# Mutations in a minibinder designed against a bacterial dehydratase

Target, a dehydratase from Pseudomonadota: MPPLTRHTLAIYCGASGDHNPIHVDIDFAQSSGLDDVIAHGMLIMAYLGRLLTNSVRPSAIRSFDTRFQAMTKVGDSITASARVVEKYRNGDDRCIRIELAAVDQSGEVKATGTAVLALP

Starting binder, 89 residues: SLRPFFFPFSYRDKNGRILPVLAALVEDDEDLDLAAAIAAAASRAAKNGEKYAVIILRDPETGKTTLAALIERKDPDSFSVRFIYRELQ

The predicted pose of the binder on its target:
């Protein structure tokens, strides 16, 4: 992913209704002891969801669970990754379980998740 | 980017309980960012103190629901999404 921008955070504030100034007002963020505004945790968890929706049709996704782990700052570059950890059958469905992680440029984990996909 | 359209809705859970939920209606078109729409619905539900949200995808050509997903806020830092692949009536 390209480095996170304040513009992306402003758009997400509108879409989510979360208008906390910590996400959009650099003067407020600095007065609170930060170097810059910070991302919404849910935006970073969305990067994990996008890894799935870019790879398979939504109808193949059975479940998707996510968990916030650490704060993401403006300028951080997030890499989402996935790894198959289980294959099994659920009735006629052939399913895989996937572990997901969103990691920044320094290797810090920002969010984790799991997903279940149905294979054709 | 277009925002989801939010409205109140009722959902029957796996135990047969009927729960009021926040529904997010989203067009299922070529510009859809489903992951962002799910995240926005989850954020809105969390801000409102709601445990559940449902995202509903609608085909703008036919008006039919193409996909629905139930979003559950498990705790302040985690969400669970389950996909419903049946047409909602």
């Amino acid at each position: 992913m390209p480095p996170l921008t304040r513009h992306t955070l402003a758009i997400y504030c509108g879409a989510s209704g979360d208008h906390n100034p910590i996400h959009v007002d650099i003067d407020f963020a600095q007065s609170s002891g930060l170097d810059d505004v910070i991302a919404h945790g849910m935006l970073i968890m969305a990067y994990l969801g996008r890894l799935l929706t870019n790879s398979v049709r939504p109808s193949a996704i059975r479940s998707f669970d996510t968990r916030f782990q650490a704060m993401t700052k403006v300028g951080d570059s997030i890499t989402a990754s996935a790894r198959v950890v289980e294959k099994y059958r659920n009735g006629d469905d052939r399913c895989i379980r996937i572990e997901l992680a969103a990691v920044d440029q320094s290797g810090e984990v920002k969010a984790t998740g799991t997903a279940v996909l149905a294979l054709p | 980017s277009l925002r989801p359209f939010f409205f109140p809705f009722s959902y029957r859970d796996k135990n047969g309980r009927i729960l009021p939920v926040l529904a997010a209606l989203v067009e299922d078109d070529e510009d859809l960012d489903l992951a962002a729409a799910i995240a926005a619905a989850a954020s809105r539900a969390a801000k409102n103190g709601e445990k559940y949200a449902v995202i509903i995808l609608r085909d703008p050509e036919t008006g039919k629901t193409t996909l629905a997903a139930l979003i559950e806020r498990k705790d302040p830092d985690s969400f669970s999404v389950r996909f419903i692949y049946r047409e909602l009536q």

The target site combines a helical surface (Tyr12, Ala15 and residues from Met42 to Thr53) with a strand running from Arg62 to Phe68. The binder lays its first helix against the former and pairs its fifth strand with the latter. All structures and binding outcomes here are computed predictions, not measurements.

Each variant is made from, and compared with, the baseline: the best design so far. Mutated residues belong to the binder, and the partners they contact belong to the target.

## 1. Ala35Ile

Ala35, in the first helix, lies against target Gly49 and Arg50. With isoleucine, predicted affinity decreases. No reliable bound structure emerges, possibly because a branched side chain cannot fit where the helices approach so closely.

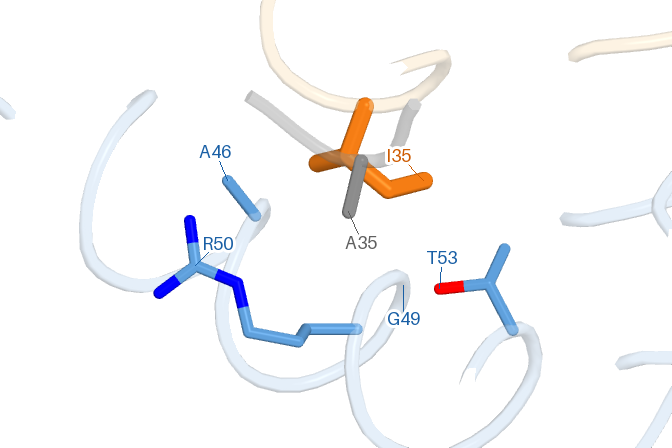
Ala35Ile near target Ala46, Gly49, Arg50 and Thr53, with the old side chain gray, the new one orange and target residues blue. Here and below, any dashes link polar atoms that lie close in one sampled model; the text counts only contacts that most of the models share.

## 2. Ala36Leu

Neighboring Ala36 only grazes target Ala46 and Arg50. Leucine is predicted to strengthen binding and enters the baseline. It reaches target Tyr12, probably burying nonpolar surface that alanine leaves uncovered.

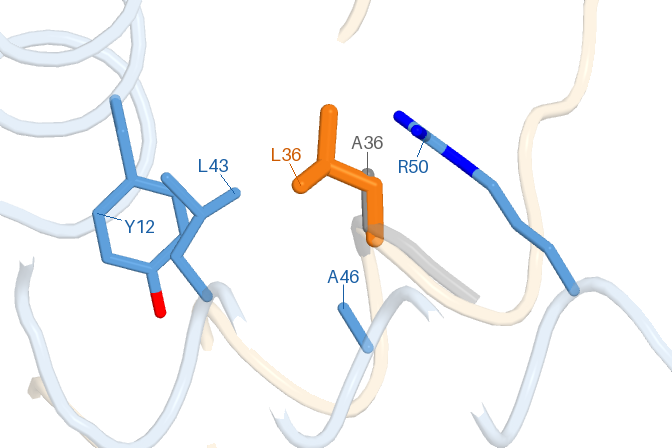
Ala36Leu beside target Tyr12, Leu43, Ala46 and Arg50.

## 3. Ser43Ile

Helical Ser43 hydrogen-bonds to target Tyr12 and touches both that residue and Met42. Predicted affinity decreases sharply with isoleucine. The complex cannot be modeled reliably; loss of the hydroxyl, added bulk or both may be responsible.

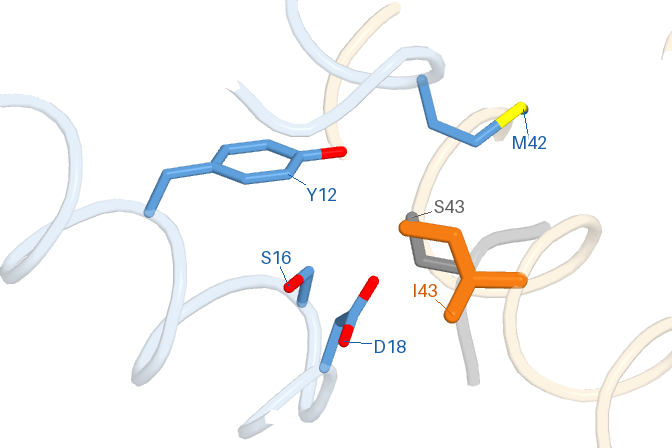
Ser43Ile with target Tyr12, Ser16, Asp18 and Met42.

## 4. Asp33Gln/Leu34His/Asp75Glu/Val81Met

Loop residue Asp33 and fourth-strand Asp75 form salt bridges with target Arg50 and Arg67, respectively. Helical Leu34 contacts Thr53 and Pro58, while fifth-strand Val81 rests on Phe64 and pairs with its backbone. The combination is computed to be strongly unfavorable and yields no dependable pose. Removing a charge or disturbing nonpolar contacts could contribute, but no single mutation can be blamed.

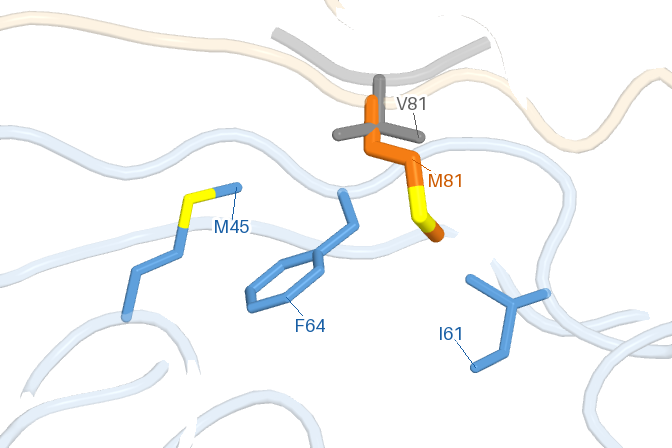
Val81Met near target Met45, Ile61 and Phe64.

## 5. Phe79Tyr

On the fifth strand, Phe79 contacts target Met42 and Met45 and makes a backbone hydrogen bond with Thr66. Tyrosine increases predicted affinity and is carried forward. The ring now lies against Met42 and Phe68, the backbone bond persists, and binder Ser78 gains a hydrogen bond to target Arg67. A subtly better seating of the strand may explain the gain.

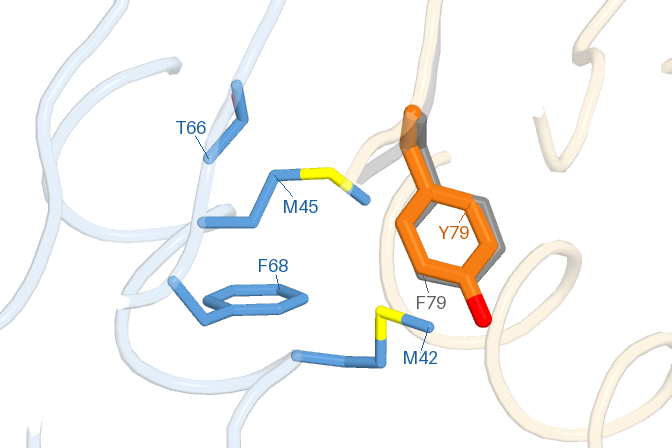
Phe79Tyr among target Met42, Met45, Thr66 and Phe68.

## 6. Val81Thr

Val81 meets target Phe64 through both backbone and side chain. Threonine, similar in shape but bearing a hydroxyl, is computed to be favorable and is retained. Its own contacts match valine's, so they do not explain the result. Nearby, binder Phe83 and Tyr85 gain contacts with target Ser63 and Pro58, and binder Arg86 no longer lies close to the like-charged target Arg62, which may relieve repulsion.

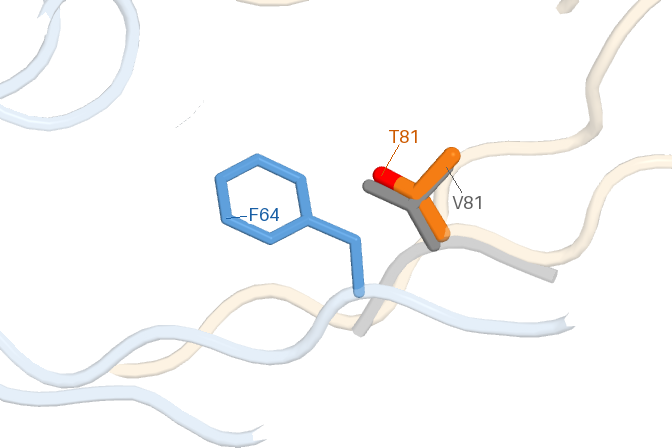
Val81Thr next to target Phe64.

## 7. Leu36Met/Lys47Val/Asp77Asn/Tyr85Met

In the helix, Leu36 touches target Tyr12, and Lys47 skims Gly17 and Asp18. Loop residue Asp77 pairs with the Phe68 backbone, and sixth-strand Tyr85 contacts Pro58. Together the mutations are predicted to strengthen binding, and all four join the baseline.

Met36 spans Tyr12, Leu43 and Ala46; Val47 settles against Asp18; Asn77 keeps the backbone bond; and Met85 covers Pro58 and Ser59. Broader packing plausibly helps, although this variant cannot apportion the credit.

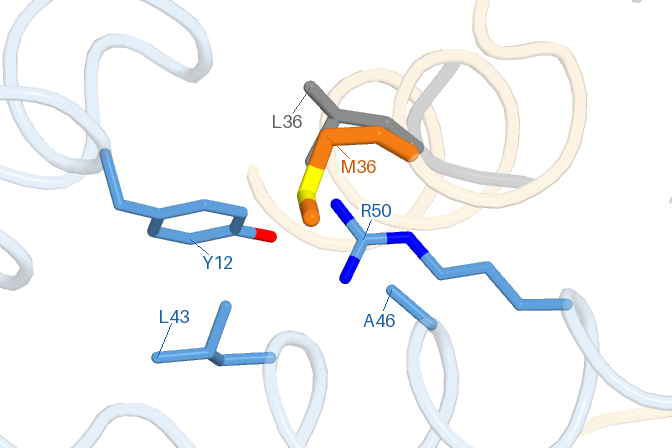
Leu36Met with target Tyr12, Leu43, Ala46 and Arg50.

## 8. Ala39Met

Helical Ala39 sits against target Tyr12, Met42 and Ala46, and its backbone hydrogen-bonds to Tyr12. Predicted affinity decreases with methionine. The longer side chain reaches Met45 and Phe64, but binder Ala35, Ser43 and Tyr79 lose contact with target Ala46, Met42 and Phe68, respectively. The extra bulk seems to gain its contacts at its neighbors' expense.

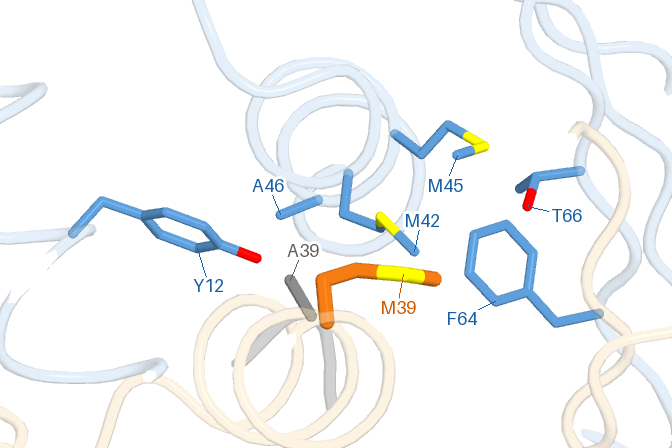
Ala39Met among target Tyr12, Met42, Met45, Ala46, Phe64 and Thr66.

## 9. Thr81Val

Thr81 pairs with and leans on target Phe64. Restoring valine in the current baseline is predicted to weaken binding greatly. The Phe64 contacts survive, while others shift: binder Tyr79 leaves target Met45 and binder Met85 leaves Pro58, although binder Phe83 gains a backbone bond to Arg62. This agrees with variant 6 in favoring threonine, but the contacts do not account for the size of the effect.

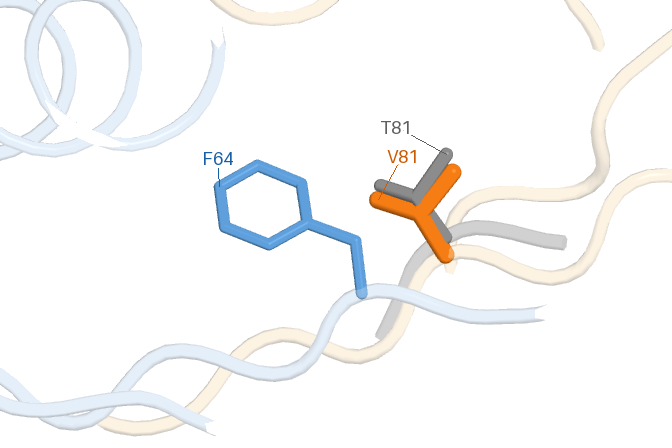
Thr81Val next to target Phe64.

## 10. Ser78Ala

Fifth-strand Ser78 hydrogen-bonds to target Arg67. Alanine leaves predicted affinity essentially unchanged, and the baseline stands. The methyl group merely brushes Thr66 and Arg67, suggesting that the lost hydrogen bond contributes little.

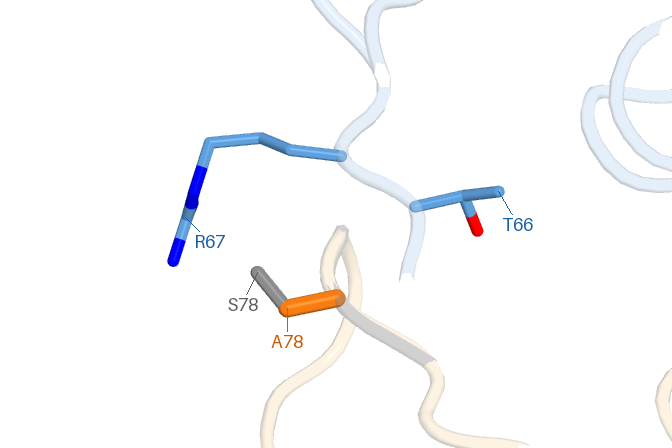
Ser78Ala beside target Thr66 and Arg67.

## 11. Ala35Lys

Ala35 now nestles against target Ala46, Gly49 and Arg50. Lysine is computed to be highly unfavorable. It keeps Gly49 and Arg50 but loses Ala46, and the salt bridge from binder Asp33 to target Arg50 disappears. As with isoleucine, size is the likely problem, perhaps compounded here by a positive charge beside arginine.

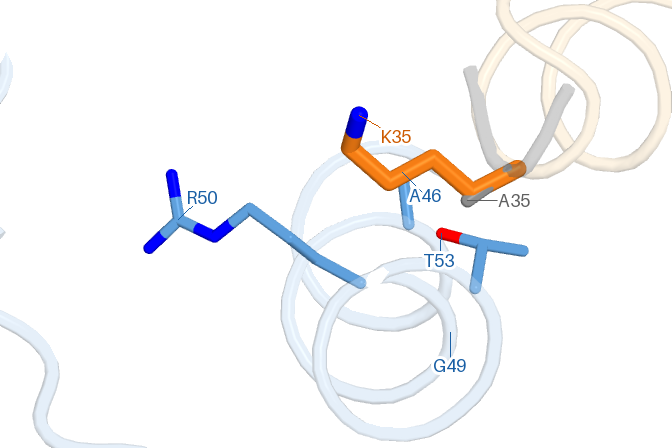
Ala35Lys near target Ala46, Gly49, Arg50 and Thr53.

## 12. Ser78Tyr

Ser78, the hydrogen-bond partner of target Arg67, is replaced by an aromatic residue. Predicted affinity stays about level, so serine remains. Tyrosine lies along Asp65, Thr66 and Arg67 and hydrogen-bonds to Asp65, while binder Tyr79 loses target Met45. Since alanine is also tolerated, this side chain appears to matter little.

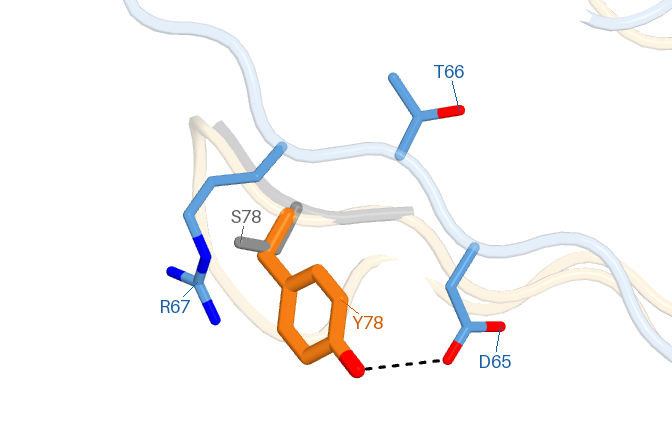
Ser78Tyr along target Asp65, Thr66 and Arg67.

## 13. Leu34Val

Leu34, at the start of the helix, touches target Pro58. Valine is computed to be roughly neutral and is not adopted. It makes no persistent target contact, and binder Met85 also leaves Pro58, implying that packing on this proline is dispensable here.

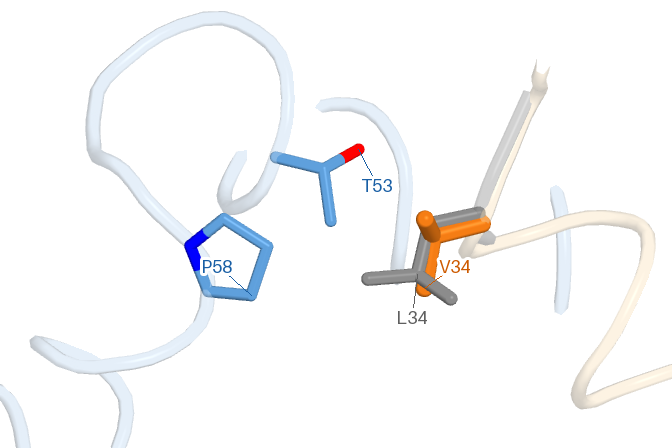
Leu34Val near target Thr53 and Pro58.

## 14. Phe83Met

Phe83, on the fifth strand, rests against target Ile61. Methionine has little effect on predicted affinity, and the baseline is kept. It retains Ile61 and reaches Pro58 as binder Met85 loses that contact. A flexible nonpolar side chain apparently serves as well as a ring.

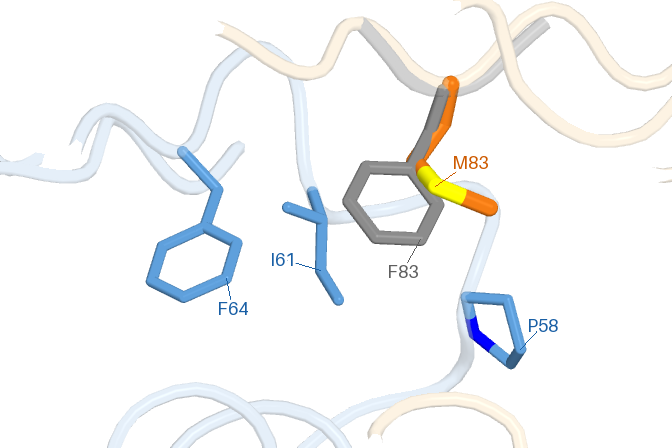
Phe83Met with target Pro58, Ile61 and Phe64.

## 15. Asn77Asp

Asn77 makes a backbone hydrogen bond with target Phe68. Returning to aspartate is predicted to leave binding much the same, so asparagine stays. The bond persists, as expected for a main-chain interaction. The gain in variant 7 therefore probably arises from its other mutations.

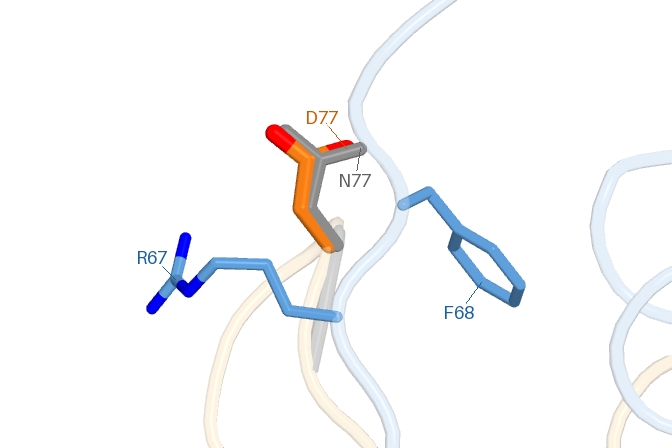
Asn77Asp beside target Arg67 and Phe68.

## 16. Tyr79Arg

Tyr79 contacts target Met42, Met45 and Phe68 and pairs with the Thr66 backbone. With arginine, predicted affinity decreases steeply. The strand slips by two residues: Arg79 pairs with Phe68, close to the positive Arg67, and binder Thr81 pairs with Thr66 instead of Phe64. A charged side chain probably cannot replace the ring in this nonpolar patch, which may set the strand's register.

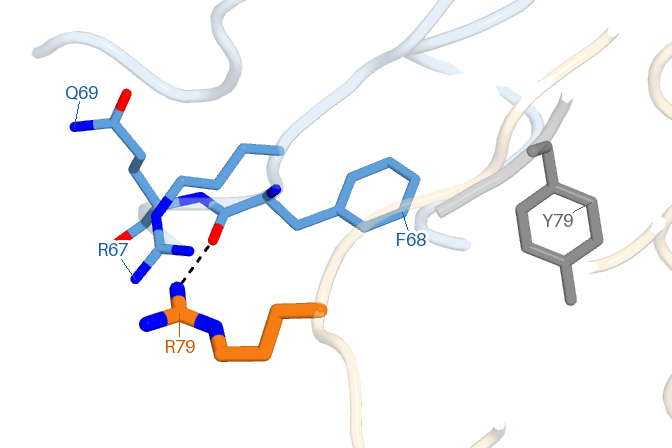
Tyr79Arg near target Arg67, Phe68 and Gln69, with the old binder superimposed on the new pose.

## Final design and target preferences

The best design is variant 7, which differs from the start by Ala36Met/Lys47Val/Asp77Asn/Phe79Tyr/Val81Thr/Tyr85Met. Its interface is modeled with confidence, and its predicted affinity is much higher than the starting binder's.

Final binder: SLRPFFFPFSYRDKNGRILPVLAALVEDDEDLDLAMAIAAAASRAAVNGEKYAVIILRDPETGKTTLAALIERKDPNSYSTRFIMRELQ

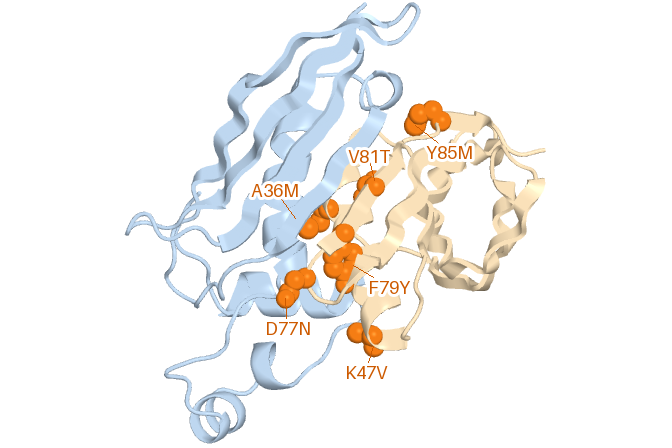
The final complex, with the target pale blue, the binder pale orange and side chains that differ from the start as orange spheres.

Against the target's helices, the predictions favor alanine at binder positions 35 and 39 and serine at 43, hydrogen-bonded to target Tyr12. Position 36 benefits from a longer nonpolar side chain that reaches the same tyrosine. The salt bridges from binder Asp33 and Asp75 to target Arg50 and Arg67 are retained, though neither is mutated alone.

Along the target's strand, they favor backbone pairing of binder positions 77, 79 and 81 with target Phe68, Thr66 and Phe64. Position 79 suits an aromatic ring, preferably tyrosine, and 81 prefers threonine to valine. Positions 34, 77, 78 and 83 tolerate the alternatives tried alone.

The changes to avoid are added bulk at binder positions 35, 39 and 43 and positive charge at 35 or 79. Extra contacts are not enough to raise predicted affinity, particularly when they displace existing ones.